# Nanobody variants against TIM50

The target is mitochondrial import inner membrane translocase subunit TIM50 from Ochrophyta.

Target sequence: MDECLIHSQFFGGKEYRQLESRPDLLTSTSSSPSSPSEEKRVDHFDLELPDGDVVRVNKRPGLDAFLKSVSSQFEVHVFTAAMSVYASPVLDVLDPSGSMFSQRYYREMCVYDESLNVYVKDLANLDLGHPMGRVVLVDNNPMSFLSQPSNGILVSNFYDDPEDATLGAVEGVLERIEGEEDVRGTLDNMFGLRDALRDVRENGPRR

Starting nanobody, numbered sequentially along the chain: QVQLVESGGGLVQPGRSLRLSCAASGYIAIIANMAWYRQAPGKQRELVASILSDIIIRYADSVKGRFTISRDNGKNTVYLQMNSLKPEDTAVYYCNVGNGEYWGQGTQVTVSS

Co-folded model of the target and the binder:
Amino acid sequence: MDECLIHSQFFGGKEYRQLESRPDLLTSTSSSPSSPSEEKRVDHFDLELPDGDVVRVNKRPGLDAFLKSVSSQFEVHVFTAAMSVYASPVLDVLDPSGSMFSQRYYREMCVYDESLNVYVKDLANLDLGHPMGRVVLVDNNPMSFLSQPSNGILVSNFYDDPEDATLGAVEGVLERIEGEEDVRGTLDNMFGLRDALRDVRENGPRR
Amino acid sequence: QVQLVESGGGLVQPGRSLRLSCAASGYIAIIANMAWYRQAPGKQRELVASILSDIIIRYADSVKGRFTISRDNGKNTVYLQMNSLKPEDTAVYYCNVGNGEYWGQGTQVTVSS
């Protein structure tokens, strides 16, 4: 979710109110009408959490169309290492009808690896109702794939780049593998995560 | 369809630097593993460096500390910064996408005193 589909900026209530009084400091298109194209700025929304903090959520370019497209062709689940108190309200804005996401898995469904200090998204812990050769995880964090490195599509981190073309590329990969009975061979060739993550485990995260 | 165009090769003296570029097209070049390989005359093609996303970077032992792979996601371009060049680095350098699936035409690097 975070840095994969969206990027969130957190503000204290006081800090956010200062930004509202100075619209020139916000990246909102409504506060900067001189922009020649609204497509040159990432779509975003603001969300107030129960503790009074405000979260600005930037959407990766093409996110709404991507979610609509993949949810019509695939059984889509969300798997995030985020806490549900933050992630659930964000996902409600992304899927307001509740019809796009079949299941939402949060941090408690991740496996914490103490030796590496990371959360692993172990797909075997989920009841997906499909053989593993028919399951794909899209994530920006390579450590998420430690349990099933051949089931992964690794994407770059997203923050605010309006020219980011990653979700279109993900759709291209999904289209290519859709007809395969087992996607893991093709994905491992494309990304090489099995070998790359073995090196990280043996040599650590240093370069 | 993926198209790969290498540039930046040339003739240089030992100890100098070159920067190779690979301009890529197609969706797979945006997110797949990208790599530089090299082939010297009479030798097998060998991995020099690879980059997956901005995060997973690998180098051949013979180039570690001298070469740096980087990626410009906005330009869909991969670079190989080659410092402290040695005669042993003389080869045709190839850009690759998808673990050997797509190759560029290559660019010659010659390191000679």
């Amino acid at each position: 979710m975070d840095e994969c589909l969206i990027h969130s900026q957190f503000f204290g209530g006081k800090e956010y109110r200062q930004l509202e009084s100075r619209p020139d400091l916000l990246t909102s298109t409504s506060s900067s009408p001189s922009s020649p194209s609204e497509e040159k700025r990432v779509d975003h929304f603001d969300l107030e959490l129960p503790d009074g903090d405000v979260v600005r959520v930037n959407k990766r370019p093409g996110l709404d169309a991507f979610l609509k497209s993949v949810s019509s062709q695939f059984e889509v689940h969300v798997f995030t290492a985020a806490m549900s108190v933050y992630a659930s309200p964000v996902l409600d804005v992304l899927d307001p009808s509740g019809s796009m996401f079949s299941q939402r898995y949060y941090r408690e469904m991740c496996v914490y690896d103490e030796s590496l200090n990371v959360y692993v998204k172990d797909l075997a812990n989920l009841d997906l109702g499909h053989p593993m050769g028919r399951v794909v995880l899209v994530d920006n964090n390579p450590m998420s794939f430690l349990s099933q490195p051949s089931n992964g599509i690794l994407v770059s981190n997203f923050y605010d780049d309006p020219e980011d073309a990653t979700l279109g590329a993900v759709e291209g990969v999904l289209e290519r593998i859709e007809g395969e009975e087992d996607v893991r061979g093709t994905l491992d060739n494309m990304f090489g995560l099995r070998d790359a993550l073995r090196d990280v485990r043996e040599n650590g995260p240093r370069r | 369809q993926v198209q790969l165009v290498e540039s930046g090769g040339g003739l240089v003296q030992p100890g100098r630097s070159l920067r190779l570029s690979c301009a890529a097209s197609g969706y797979i070049a945006i997110i797949a593993n990208m790599a530089w390989y090299r082939q010297a005359p009479g030798k097998q093609r060998e991995l020099v460096a690879s980059i997956l996303s901005d995060i997973i970077i690998r180098y051949a032992d013979s180039v570690k500390g001298r070469f740096t792979i980087s990626r410009d996601n906005g330009k869909n371009t991969v670079y190989l910064q080659m410092n402290s060049l040695k005669p042993e680095d003389t080869a045709v350098y190839y850009c690759n996408v998808g673990n050997g699936e797509y190759w560029g035409q290559g660019t010659q690097v010659t390191v000679s005193s």

All structures and effects described here come from computation, not from experimental measurement.

## 1. G98R

G98, in the nanobody's CDR3, only grazes target N189 and M190. Arginine here is predicted to stabilize the complex, and the variant becomes the current lead. R98 itself barely reaches N189, so its effect is probably indirect. Binder N33 and I57 gain hydrogen bonds to the target backbone at F191 and P205, while binder E101 loses its salt bridge to target R176.

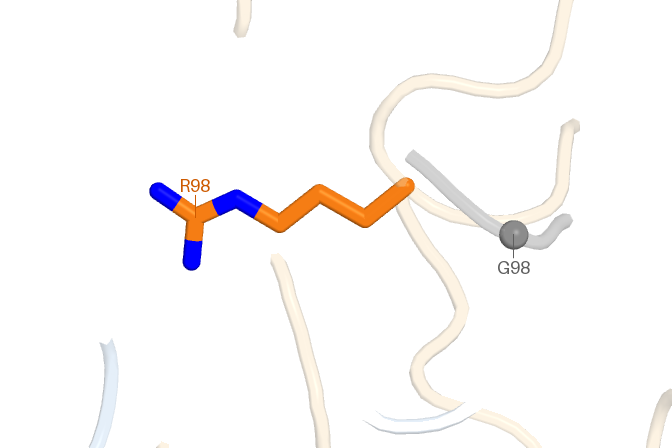
G98R, old binder overlaid on the new pose, with the old side chain gray, the new one orange and no target residue (blue in other close-ups) near enough to draw. Here and below, any dashes link polar atoms that lie close in one sampled model; the text follows the consensus of the predictions, so the two can differ.

## 2. I28D/I31V/N33L

In CDR1, I28 packs against target M190, I31 against I153, A169, V170, V173 and F191, and N33 hydrogen-bonds to the backbone of M190 and F191. Predicted affinity rises, and all three substitutions are carried forward.

The pose shifts, leaving D28 without a steady contact. V31 pairs backbone to backbone with target strand residue L154 and touches V155 and S156. L33 forms a backbone bond with F191 and lies against G192 and A196, while binder I30 picks up I153 and V170. This redistribution of nonpolar contacts may explain the gain, but no single substitution can be credited.

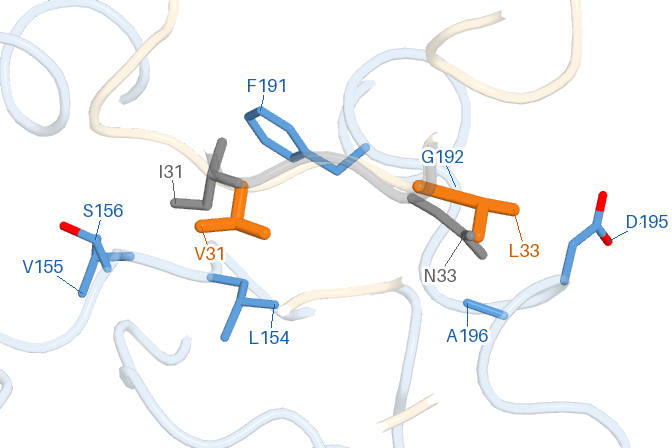
I31V and N33L near target L154, V155, F191 and A196, with the old binder overlaid on the new pose.

## 3. L52R/R58D/R98V

In CDR2, L52 sits among target P142, L154, L193 and A196, and R58 forms a salt bridge with D199. CDR3's R98 now rests on target M190. The variant ranks far lower than the current lead and yields no reliable pose. A charge in a hydrophobic site and an acid facing D199 are both plausible causes.

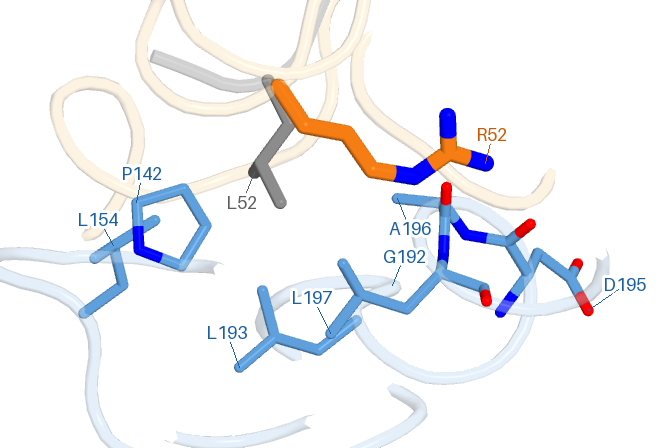
L52R laid onto the earlier pose, near target P142, L154, L193 and A196.

## 4. L33Q/D54E

Binder L33 contacts target F191, G192 and A196, and CDR2's D54 has a backbone hydrogen bond to R206. The predicted effect is neutral, so the lead stands. Q33 retains only A196, and E54 keeps the R206 bond. New contacts between binder N73 and target N157 may offset the losses.

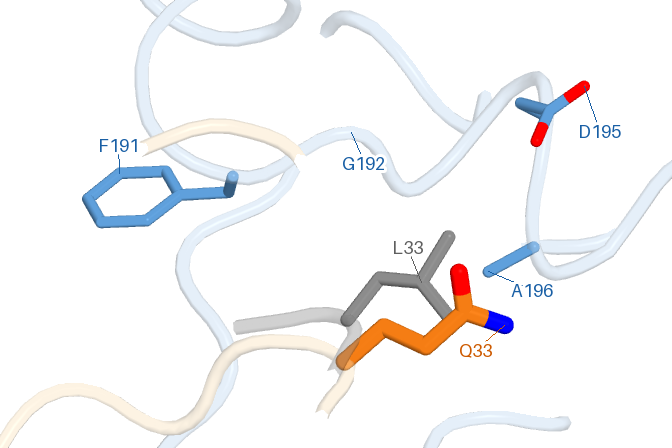
L33Q beside target F191, G192, D195 and A196.

## 5. I57M/N99G

CDR2's I57 pairs with the target backbone at P205 and R207, while CDR3's N99 hydrogen-bonds to D195. Together the substitutions are predicted to weaken binding and are dropped. M57 preserves the pairing, but G99 trades D195 for a backbone bond to N189, and binder D54 loses R206. The lost polar contacts may be responsible.

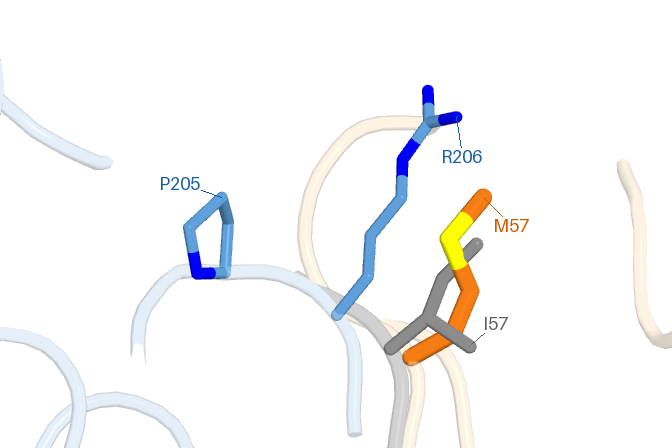
I57M beside target P205 and R206.

## 6. A32P

CDR1's A32 lies against target F191. With proline in its place, predicted affinity falls and the lead is unchanged. P32 has no persistent contact, and neighboring L33 loses its backbone bond to F191. In this lead, the rigid ring probably holds the loop away from the target.

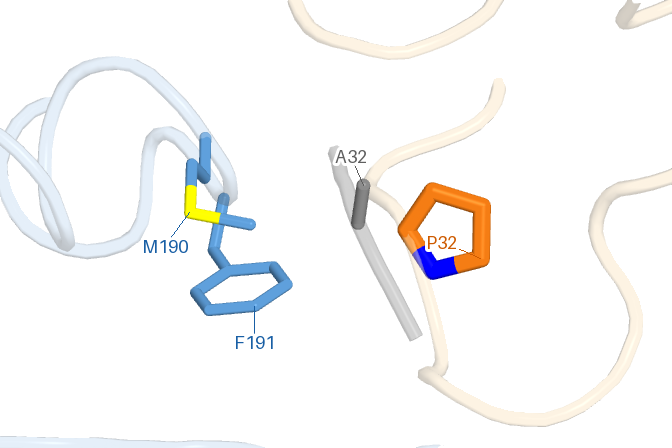
A32P near target M190 and F191.

## 7. V31I/R58I/R98L

Binder V31 lines target L154 to S156, R58 pairs with D199, and R98 touches M190. The predicted effect is strongly negative, and the variant is discarded. No dependable pose emerges. Isoleucine cannot replace the salt bridge at position 58, although either accompanying substitution could also contribute.

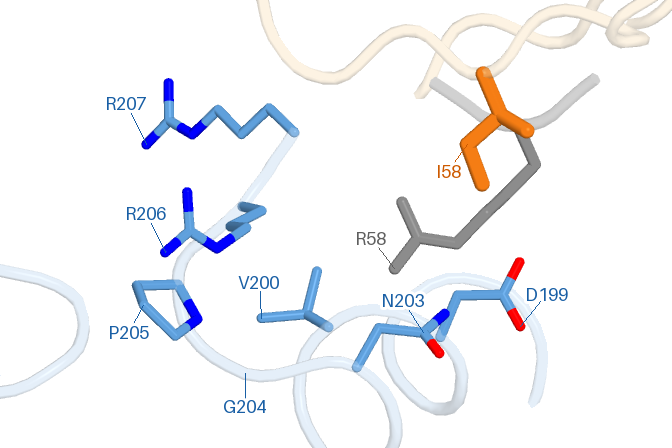
R58I near target D199, G204, P205 and R207.

## 8. R98G

This substitution removes the binder side chain resting on target M190. It is predicted to destabilize the complex greatly, so the lead keeps arginine. G98 hardly touches the target, and the pose shifts: binder I30 loses I153 and V170, while V31 moves onto A169 and F191. R98 therefore appears to help position CDR1.

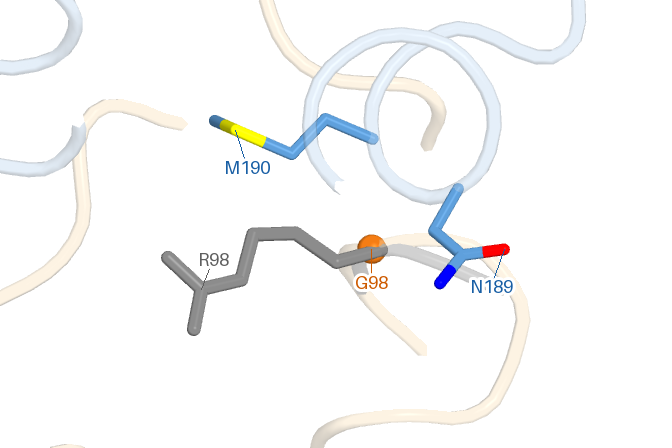
R98G near target N189 and M190, with the old binder overlaid on the new pose.

## 9. D54E

Binder D54 meets target R206 through a backbone hydrogen bond. The variant ranks about level with the current lead, which is retained. E54 makes the same bond, as expected for a contact that does not depend on side-chain length.

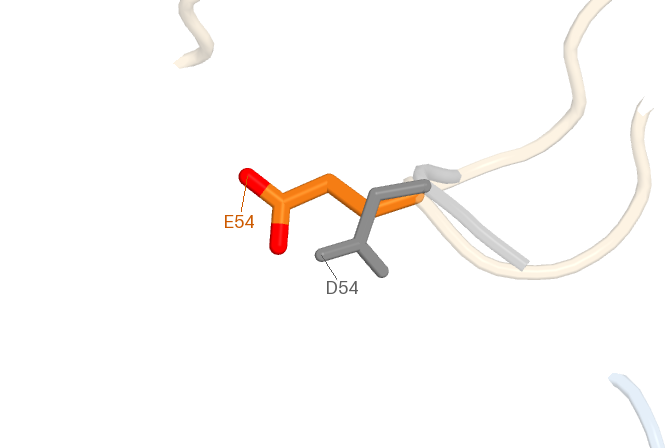
D54E, with no target residue close enough to draw.

## 10. V31I/L33T/R58Y

Binder V31 and L33 hold backbone bonds to target L154 and F191, and R58 bridges to D199. Predicted affinity falls sharply, and nothing is carried forward. The model again finds no trustworthy pose. Each such case so far replaces R58, which suggests that its charge matters, though always alongside other substitutions.

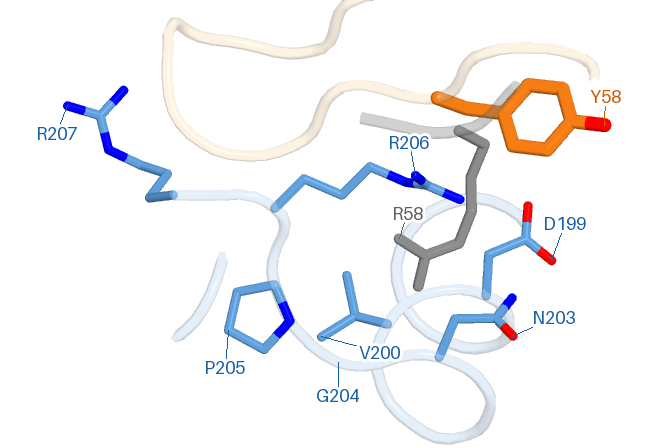
R58Y near target D199, G204, P205 and R207.

## 11. L52M/I55P/R98K

Binder L52 occupies the hydrophobic site at target L154 and L193, I55 in CDR2 covers P142, and R98 contacts M190. The combination ranks much lower and is set aside. M52 reaches L197 but gives up L154 and L193, P55 leaves P142, and K98 hydrogen-bonds to N189. Binder I30 also loses I153 and A169. The new polar contacts apparently cannot compensate for the lost packing.

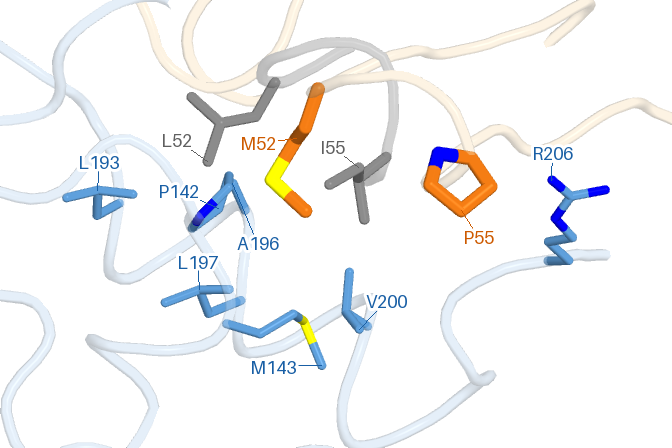
L52M and I55P near target P142, L193, A196, L197 and R206.

## 12. V31I/L33R/L52I

Binder V31 follows the target strand at L154, L33 covers G192 and A196, and L52 touches P142, L154, L193 and A196. These substitutions are predicted to destabilize the complex, leaving the lead in place.

The pose shifts toward the starting arrangement. I31 returns to target A169, V170, V173 and F191, R33 bonds to the M190 backbone, and I52 loses P142 and A196. Giving up the strand pairing and I30's contacts with I153 and V170 probably contributes.

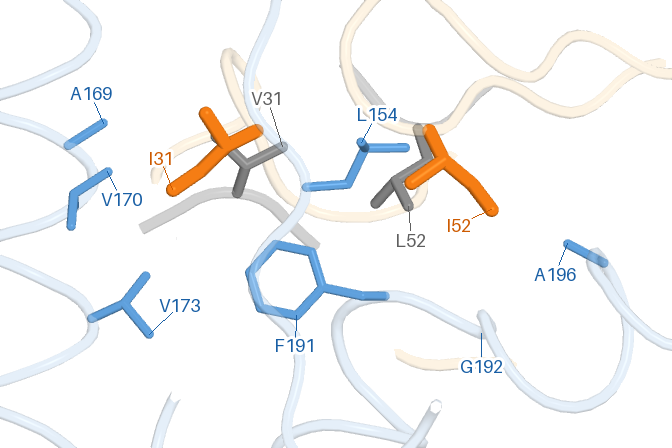
V31I and L52I near target L154, V170, V173 and F191, with the old binder overlaid on the new pose.

## 13. D28T/V31S

Binder D28 has no lasting contact, whereas V31 packs along target L154, V155 and S156. The predicted effect is negative, and neither substitution is kept. T28 only brushes A169. S31 retains the L154 bond but loses V155 and S156, and binder A32 and L33 lose their contacts with F191. Serine may be too small and polar to seat the loop.

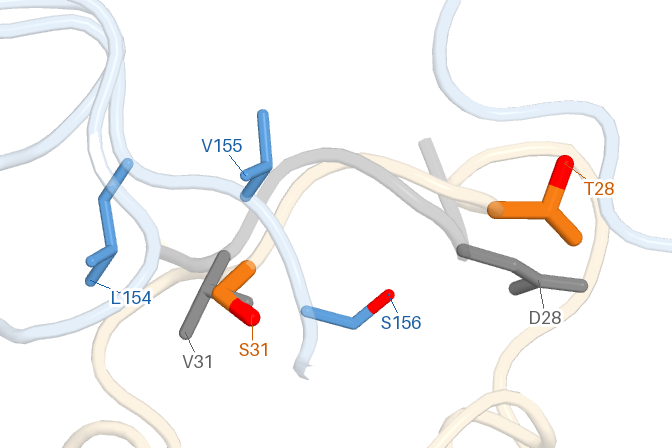
V31S and D28T, with target L154, V155 and S156.

## 14. S53T/D54E

In CDR2, S53 touches target P142 and D54 has its backbone bond to R206. The pair is predicted to strengthen binding and becomes the current lead.

Both contacts persist. Binder D28 gains target A169 and I56 gains A196, while V31 loses S156, L52 loses P142 and I56 loses V200. Because D54E alone is neutral, threonine's extra methyl group is the likelier contributor, perhaps only in combination with E54. The contacts offer no clear explanation.

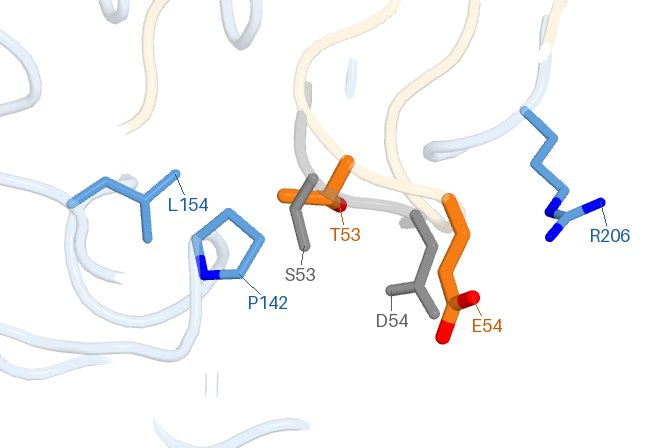
S53T and D54E near target P142, L154 and R206.

## 15. I30L

CDR1's I30 sits in a nonpolar patch formed by target I153, A169, V170 and F191. Predicted affinity is essentially unchanged, and the lead keeps isoleucine. L30 touches the same residues, suggesting that the patch accepts either branching pattern.

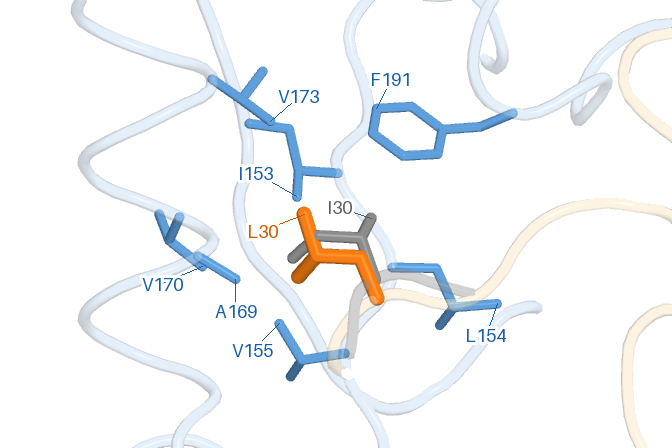
I30L among target I153, A169, V170 and F191.

## 16. R98G

In the current lead, R98 only skims target N189, M190 and F191. Glycine is predicted to weaken binding greatly and is not adopted. G98 makes little contact, but the pose shifts and binder I30 loses I153, V170 and F191. As in variant 8, the cost seems to arise in CDR1.

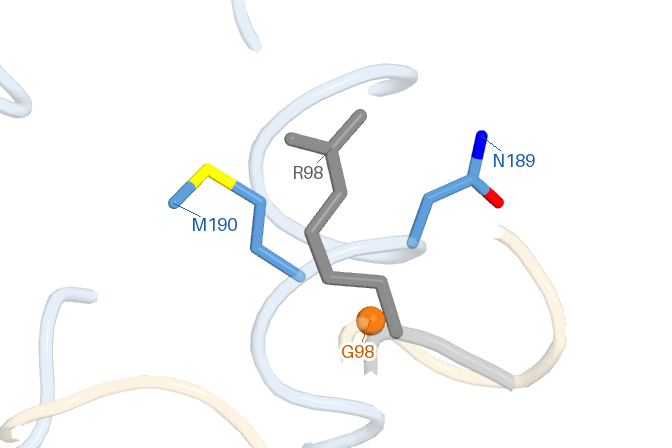
R98G beside target N189 and M190, with the old binder overlaid on the new pose.

## 17. R98S

Serine replaces the same arginine at the edge of target N189 to F191. The variant ranks far lower, so R98 stays. S98 gains a backbone hydrogen bond to N189, yet the pose moves and I30 sheds the same contacts as with glycine. A small polar residue seems no better at preserving CDR1's placement.

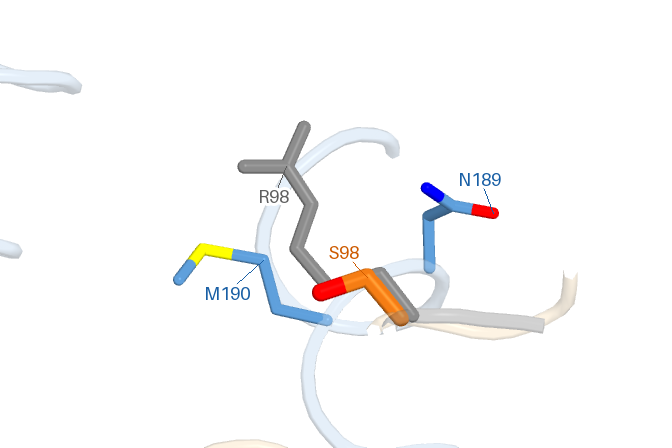
R98S beside target N189 and M190, with the old binder overlaid on the new pose.

## 18. A32P/R98G

Binder A32 packs against target F191, which R98 touches only lightly. The predicted effect is negligible, and the lead is retained.

P32 keeps the F191 contact, G98 grazes N189 to G192, and binder N99 gains hydrogen bonds to D188 and N189. I30's packing survives. Each substitution ranks lower alone, although A32P is tested that way only in an earlier lead. Proline may stiffen CDR1 enough to make arginine dispensable, while glycine may leave room for the ring.

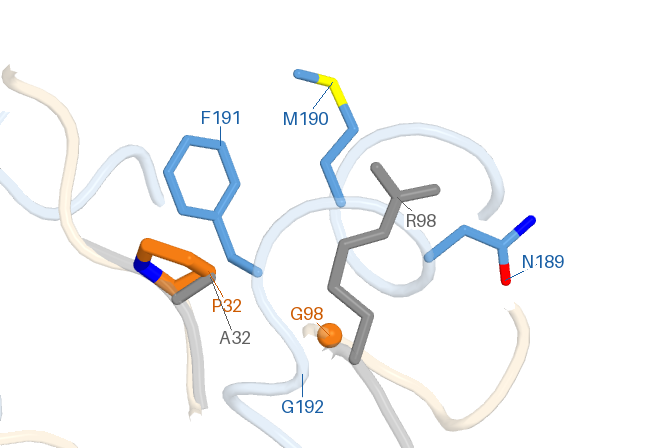
A32P and R98G near target N189, M190, F191 and G192.

## Final design and target preferences

Variant 14 is the best overall. It carries I28D/I31V/N33L/S53T/D54E/G98R and ranks far higher than the starting nanobody, with a confidently modelled interface.

Final sequence: QVQLVESGGGLVQPGRSLRLSCAASGYDAIVALMAWYRQAPGKQRELVASILTEIIIRYADSVKGRFTISRDNGKNTVYLQMNSLKPEDTAVYYCNVRNGEYWGQGTQVTVSS

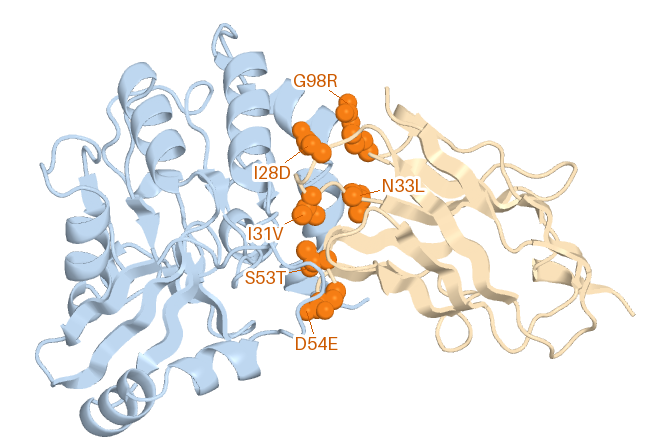
The final complex, with the target pale blue, the binder pale orange and side chains that differ from the start as orange spheres.

The predictions favor a largely hydrophobic interface carried by CDR1 and CDR2. Binder position 30 suits isoleucine or leucine against target I153, A169, V170 and F191. Valine at 31 pairs with the L154 strand, alanine at 32 meets F191, and leucine at 33 lies along G192, D195 and A196, with glutamine also tolerated.

In CDR2, the predictions favor L52 against target L154, L193 and A196, with T53, I55 and I56 around P142. Binder E54, I57 and Y59 add backbone hydrogen bonds to target P205 to R207. R58 supplies a salt bridge to D199 and appears worth keeping despite the like charges of nearby R198 and R207.

Arginine is favored at binder position 98 even though it makes little direct contact. The predictions argue against glycine or serine there, or proline at 32, as single substitutions, although P32 and G98 are tolerated together. Variants that replace V31, L52 or R58 also rank lower, but only combinations are tested, so the individual costs remain uncertain.